# Side-chain swaps in a nanobody against a PqqD family protein

The target is a PqqD family protein from Micrococcus: MTSAELWTVSPTCAWVEIPQDNDVVVMSFADHQPLTLSPVGALIWSVLVEDRTSDESMLDPPLTPLSTGQIITEVAARVCEQPETVSDGVTAFLEQLERAGILSRSAPE

The starting nanobody, numbered sequentially along its chain: QVQLQESGGGLVQPGGSLRLSCAASGTRSVNYDGGWYRQAPGKERELVASIDFFGKINYAESVEGRFTISRDNVKNTLYLQMNSLKPEDTAMYYCRDEYRGSWGQGTQVTVSS

Structure prediction before any mutation:
């Protein structure tokens, strides 16, 4: 079952953008410490979420599950690289967020 | 905030090998650009090897083909495999978190004969 798994942002996490550093800080309400995403990590995060409004204009973003392949394809396009170039780094990032309780994987349906 | 600790340096004969490790502790971030630098006495610190977020690697010309950078994202550890060592490789070696600008304390590599 290739590329069938879907990544979902945990409904118990919150995030905020840090405009001056282009960082995103993410935290799970399950008492994990805040996790800072570097600009490349923040870019991948933006692919996982549709609306990245900061300050008090935040919308309640819908959870839109994405496959690993969809995330890799979109990230590659945004950084102007081939999917093969970004694949390992994107996958490692998603797995790190899963271990932190920020993302989860599930089979479709 | 992030603390980096190098290890694996030492004294080795020309032609020998060493493997440096850089463990990050107190990490508050995932996947970062990492680099190995070296500084010989009286010289400027120079980039030896770097690996970016996606795994793209660059080497200084003086070490290409002899040194290999790698990263273990699970252990949050950066490595430098140094083969075919030469006396001119003698230096203090530092790892760096390129995004945060954090430096380790350094580990001495001495190639003597």
């Amino acid at each position: 079952m290739t590329s069938a798994e879907l990544w979902t942002v945990s409904p118990t996490c919150a995030w905020v953008e840090i405009p001056q550093d282009n960082d995103v800080v993410v935290m799970s309400f399950a008492d994990h410490q805040p996790l800072t995403l570097s600009p490349v990590g923040a870019l991948i995060w933006s692919v996982l979420v549709e609306d990245r409004t900061s300050d008090e204009s935040m919308l309640d973003p819908p959870l839109t599950p994405l496959s690993t392949g969809q995330i890799i394809t979109e990230v590659a396009a945004r950084v102007c690289e081939q999917p093969e170039t970004v694949s390992d780094g994107v996958t490692a990032f998603l797995e790190q967020l899963e271990r932190a309780g920020i993302l989860s994987r599930s089979a479709p349906e | 905030q992030v603390q980096l600790q190098e290890s694996g340096g030492g004294l080795v004969q020309p032609g020998g090998s060493l493997r440096l490790s850089c463990a990050a502790s107190g990490t508050r971030s995932v996947n970062y650009d990492g680099g190995w630098y070296r500084q010989a006495p009286g010289k400027e610190r120079e980039l030896v090897a770097s690996i970016d977020f996606f795994g793209k690697i660059n080497y200084a010309e003086s070490v290409e083909g002899r040194f290999t950078i790698s990263r273990d994202n699970v252990k949050n550890t950066l490595y430098l495999q140094m083969n075919s060592l030469k006396p001119e490789d003698t230096a203090m070696y530092y790892c760096r978190d390129e995004y945060r600008g954090s430096w380790g304390q350094g580990t001495q590599v001495t190639v003597s004969s």

All structures and binding outcomes here are computer predictions, not measurements.

## Mutant 1: T27I, S29T, Y99H

Against the target, the T27I/S29T/Y99H mutant is predicted to perform far better than the starting design, our first reference. In the binder's CDR1 loop, Ile27 now grazes target Thr36, and Thr29 hydrogen bonds to that residue's backbone. Binder Arg28 gains a bond to the backbone of target Gln33.

In CDR3, His99 keeps tyrosine's packing against target Pro39 but loses its hydrogen bonds to Asp21 and Asp23. No swap can take sole credit, and all three carry forward as the new reference.

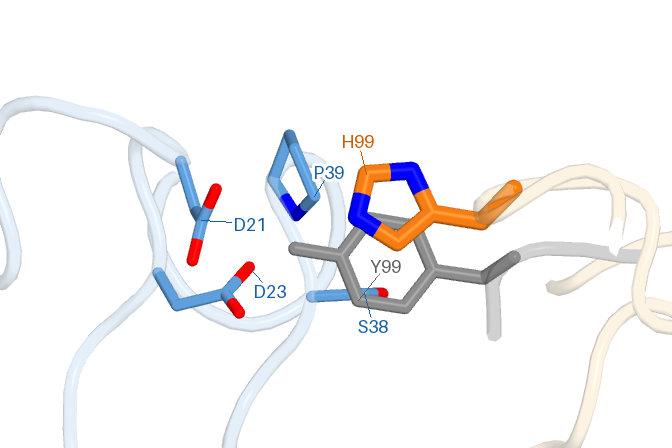
Y99H near target Asp21, Asp23 and Pro39, with the old side chain gray, the new one orange and target residues blue. Only one of the repeated predictions is pictured each time, with dashes for its possible hydrogen bonds; the text follows the consensus of the predictions, so the two can differ.

## Mutant 2: T29F, V30I

T29F and V30I lower predicted affinity relative to the reference, which stays. Binder Ile30 adds target Leu97 to valine's hydrophobic contacts, while binder Phe29 rests against target Thr36 without threonine's hydrogen bond. Extra packing may not repay that loss.

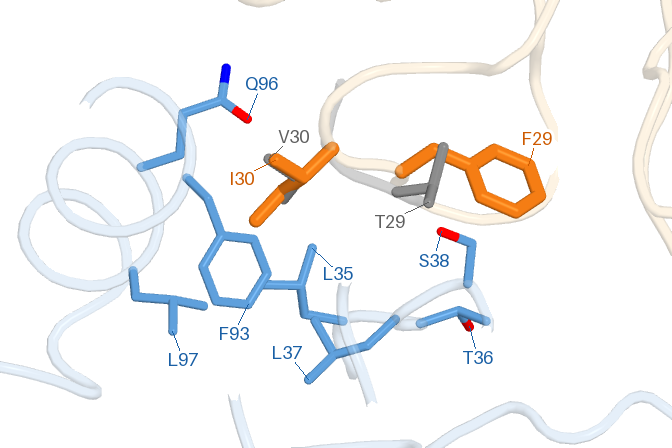
V30I and T29F beside target Leu35, Thr36, Phe93 and Leu97.

## Mutant 3: I27L, F53K, F54A

With I27L, F53K and F54A in place, the binder is predicted to fall far short of the reference, and no reliable complex emerges. In the reference's CDR2, Phe53 lies against target Val40, Gly41, Ile44 and Phe93, and Phe54 against target Val40, Val75, Val79 and Val86. Charged lysine and tiny alanine probably cover this greasy surface poorly.

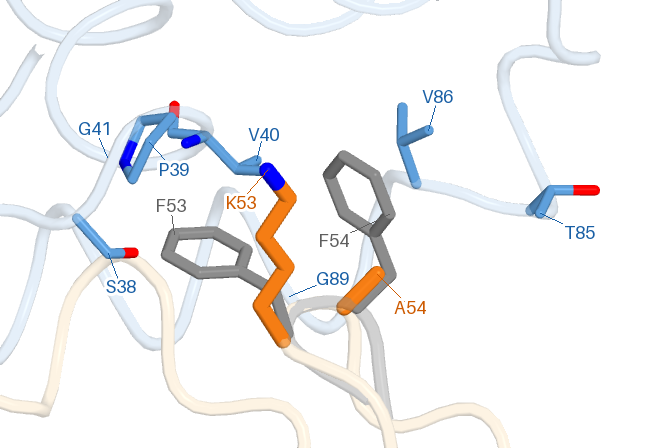
F53K and F54A laid onto the reference pose, near target Val40, Gly41 and Val86.

## Mutant 4: R28L, F54H

The R28L/F54H mutant performs far worse than the reference in the prediction, with no dependable binding position. Leucine cannot reproduce binder Arg28's salt bridge to target Asp31, and histidine brings polarity to the target's valines. Either swap could be responsible.

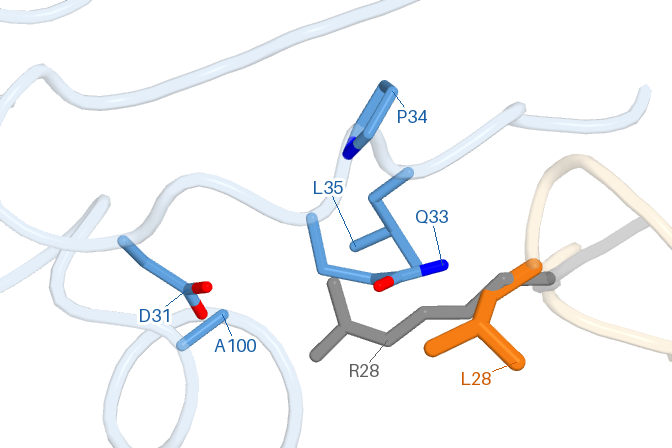
R28L beside target Asp31, Gln33 and Leu35.

## Mutant 5: I27L, F53H, R100Y

Swapping in I27L, F53H and R100Y drops computed affinity far below the reference. The binder's placement becomes uncertain, but plausible costs include a more polar ring at position 53 and losing binder Arg100's salt bridge to target Asp23.

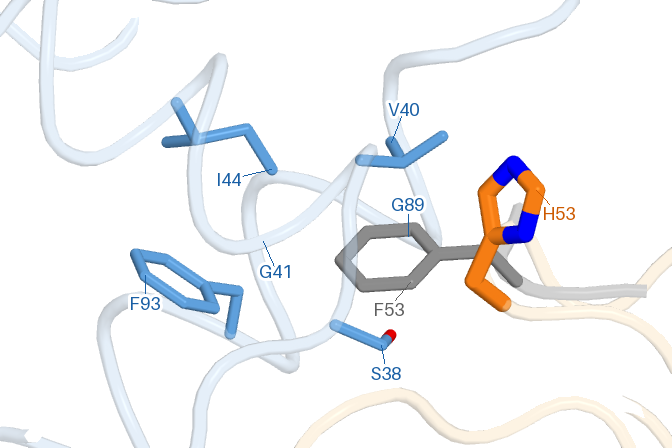
F53H among target Val40, Ile44 and Phe93.

## Mutant 6: I27L, R28W, F53M

Carrying I27L, R28W and F53M, the binder is expected to underperform the reference by a wide margin. Methionine keeps binder position 53 hydrophobic but lacks a flat ring, and tryptophan adds bulk to CDR1. Without a trustworthy complex, the cause remains open.

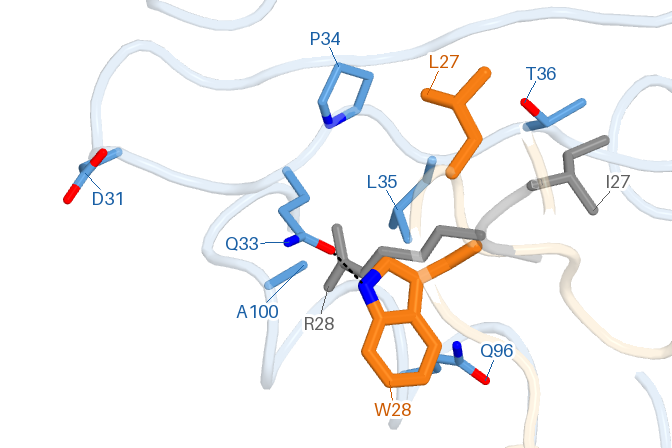
R28W and I27L near target Asp31, Pro34 and Thr36.

## Mutant 7: I27T

The I27T mutant, restoring the original threonine, is predicted to perform worse than the reference. Either residue only brushes target Thr36, but binder Thr29 now loses its hydrogen bond to that residue's backbone. Isoleucine may therefore help indirectly, by positioning the loop, and it stays.

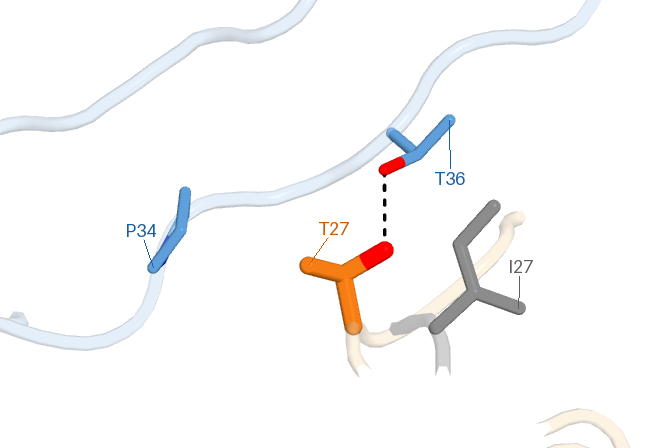
I27T beside target Pro34 and Thr36.

## Mutant 8: I27H, F53S, R100T

I27H, F53S and R100T sharply reduce predicted affinity relative to the reference, leaving no convincing bound arrangement. Serine is probably too small and polar to replace binder Phe53, and threonine cannot form a salt bridge with target Asp23.

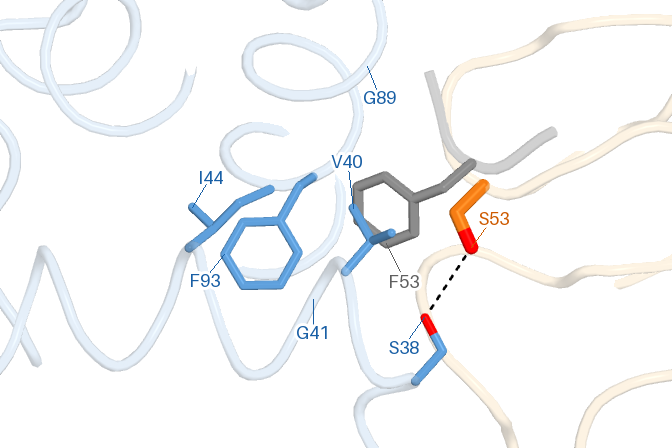
F53S facing target Val40, Ile44 and Phe93.

## Mutant 9: F53E

With F53E alone, the binder is predicted to underperform the reference severely and can no longer be placed reliably. This isolates the importance of binder Phe53. Glutamate removes the ring and would put a charge against target Val40, Ile44 and Phe93, which likely cannot compensate it for shedding water.

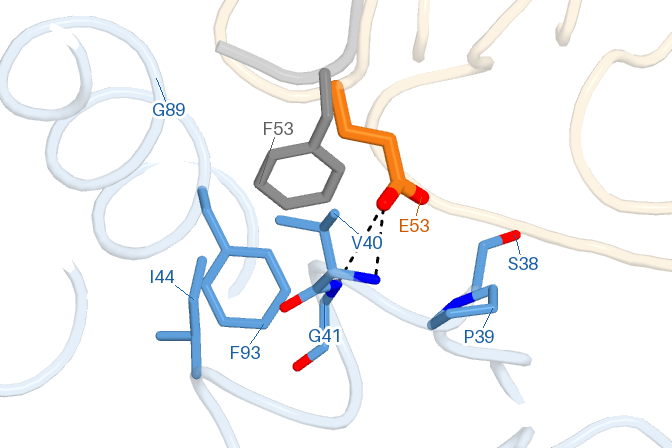
F53E among target Val40, Gly41, Ile44 and Phe93.

## Mutant 10: R28Y

Against the target, the R28Y mutant is computed to perform worse than the reference. Binder Arg28 pairs with target Asp31, bonds to Gln33, packs against Leu35 and makes a backbone-to-backbone hydrogen bond with Thr36. Tyrosine merely skims the surface. Since even the backbone bond disappears, the ring may keep the loop from seating closely.

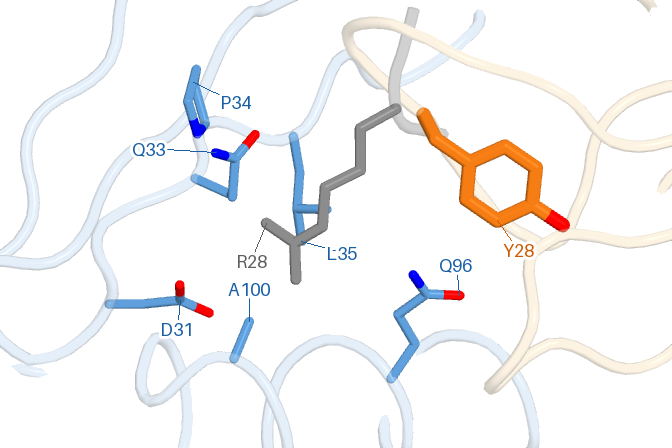
R28Y near target Asp31, Pro34, Leu35 and Gln96.

## Mutant 11: I27L, F53R, F54M

After I27L, F53R and F54M, modelled affinity falls far below the reference, with no credible docking. Both CDR2 phenylalanines are gone, and arginine probably suits the target's hydrophobic patch as poorly as glutamate does.

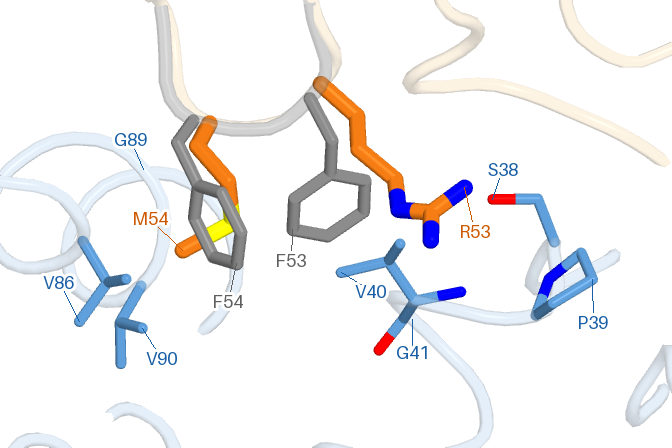
F53R and F54M laid onto the reference pose, near target Val40, Val86 and Val90.

## Mutant 12: I27N, R28F, N31L

With I27N, R28F and N31L in place, the binder is predicted to trail the reference badly, and its position is unresolved. The swaps remove the helpful Ile27, put another ring at binder position 28 and replace Asn31, which bonds to the backbone of target Gly89. Any of these could contribute.

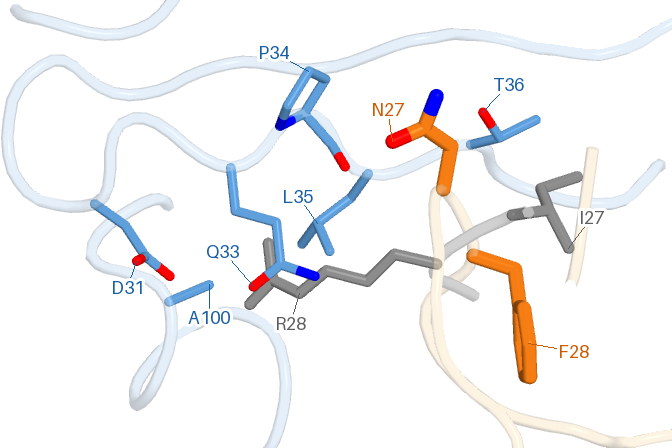
R28F and I27N beside target Asp31, Leu35 and Thr36.

## Mutant 13: F54H

The F54H mutant is predicted to perform far worse than the reference, yielding no well-defined complex. Evidently not just any ring will do at binder position 54. Histidine is smaller and more polar than phenylalanine, and the target's valine side chains offer its nitrogens no partners, which likely explains the loss.

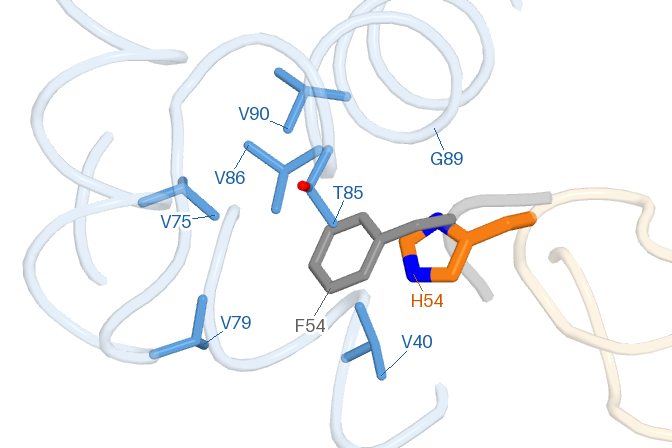
F54H among target Val40, Val75, Val79 and Val86.

## Mutant 14: R28I, R100K

R28I and R100K raise predicted affinity above the reference. Binder Ile28 gives up the salt bridge to target Asp31 but, unlike tyrosine, keeps the backbone bond to Thr36. Binder Lys100 pairs with both target Asp21 and Asp23, where arginine reaches only Asp23.

Nearby, binder Val30 gains its own backbone bond to target Thr36 and packs against Leu37, while binder Ile27 settles against target Pro34. Binder Thr29 and Asn31 lose their bonds to target Thr36 and Gly89, respectively. The gain could come from either swap, and both join the reference.

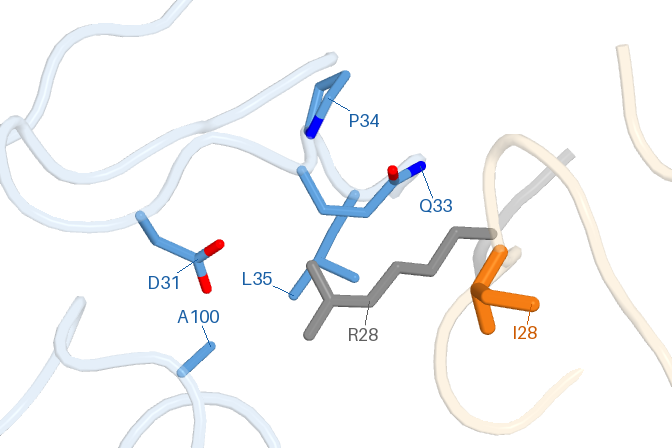
R28I beside target Asp31, Gln33 and Leu35.

## Mutant 15: G26L, V30L, F54Y

With G26L, V30L and F54Y, the binder is expected to greatly underperform the reference, and its contacts cannot be read reliably. Leucine might disturb binder Val30's fit among target Leu35, Leu37, Phe93 and Leu97, while tyrosine brings a hydroxyl toward the target's valines. Binder Gly26 has no steady contact, though its flexibility could matter.

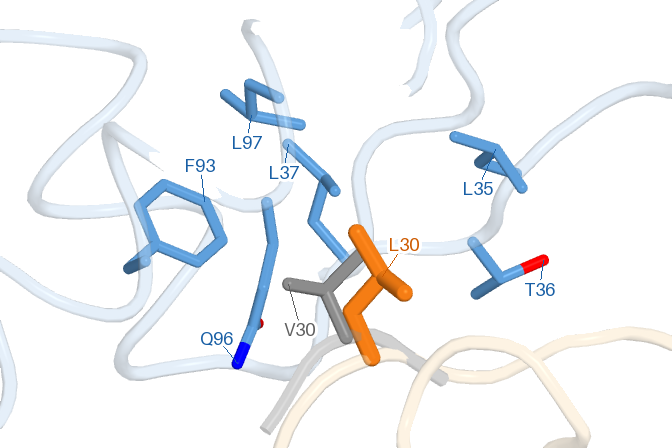
V30L among target Leu35, Leu37, Phe93 and Leu97.

## Mutant 16: G26D, F54L

The G26D/F54L mutant performs far worse than the reference in the prediction, with no clear binding mode. Leucine is hydrophobic but may not fill binder Phe54's space against target Val40 and Val86. The new charge at binder position 26 could also be responsible.

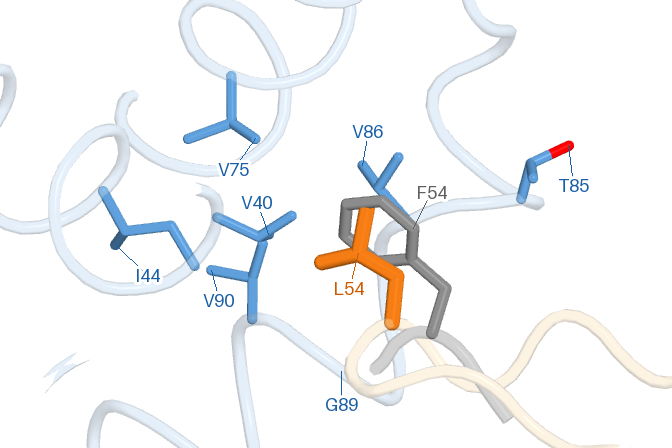
F54L near target Val40, Val75 and Val86.

## Mutant 17: N31R

N31R increases predicted affinity over the reference and is kept. Binder Asn31's backbone hydrogen bond to target Gln96 gives way to arginine packing against target Ala92, while binder His99 loses contact with target Ser38. The longer side chain may lie better along the target helix, though the contacts do not fully explain the gain.

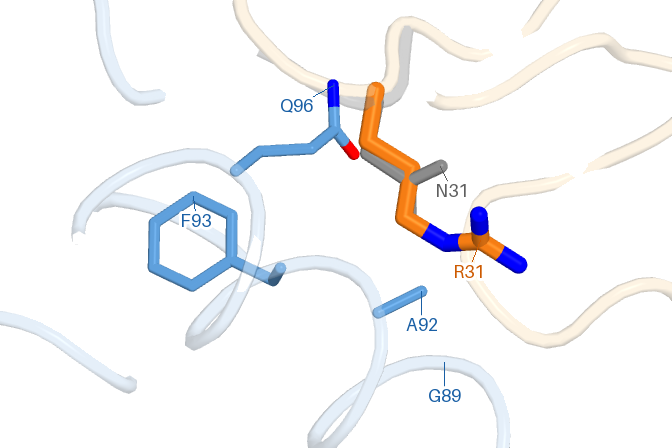
N31R beside target Gly89, Ala92 and Gln96.

## What this target wants from a binder

The best design carries T27I, R28I, S29T, N31R, Y99H and R100K. It has a confidently modelled interface and is predicted to bind far better than the start.

Its sequence: QVQLQESGGGLVQPGGSLRLSCAASGIITVRYDGGWYRQAPGKERELVASIDFFGKINYAESVEGRFTISRDNVKNTLYLQMNSLKPEDTAMYYCRDEHKGSWGQGTQVTVSS

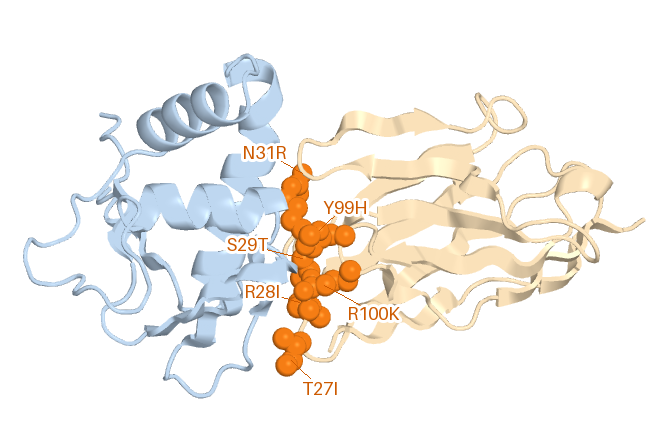
The final complex, with the target pale blue, the binder pale orange and side chains that differ from the start as orange spheres.

The predictions most clearly favor phenylalanine at binder positions 53 and 54, covering target Val40, Ile44, Val86 and Phe93. Every mutant altering either fares far worse, although only F53E and F54H isolate the effect.

In CDR1, they favor compact, branched side chains. Binder Ile28 and Val30 pair their backbones with target Thr36, Val30 nestles among the target's leucines and Phe93, and binder Ile27 covers target Pro34 and Leu35. At binder position 31, arginine against target Ala92 beats asparagine.

Polar contacts complete the modelled interface. Binder His99 and the positively charged Lys100 meet target Asp21 and Asp23, while framework Asn73, never varied, hydrogen bonds to target Gln96 and Arg99.

The predictions argue against charged, polar or small residues at binder positions 53 and 54, aromatic rings at 28, and swaps that loosen CDR1's backbone pairing with the target.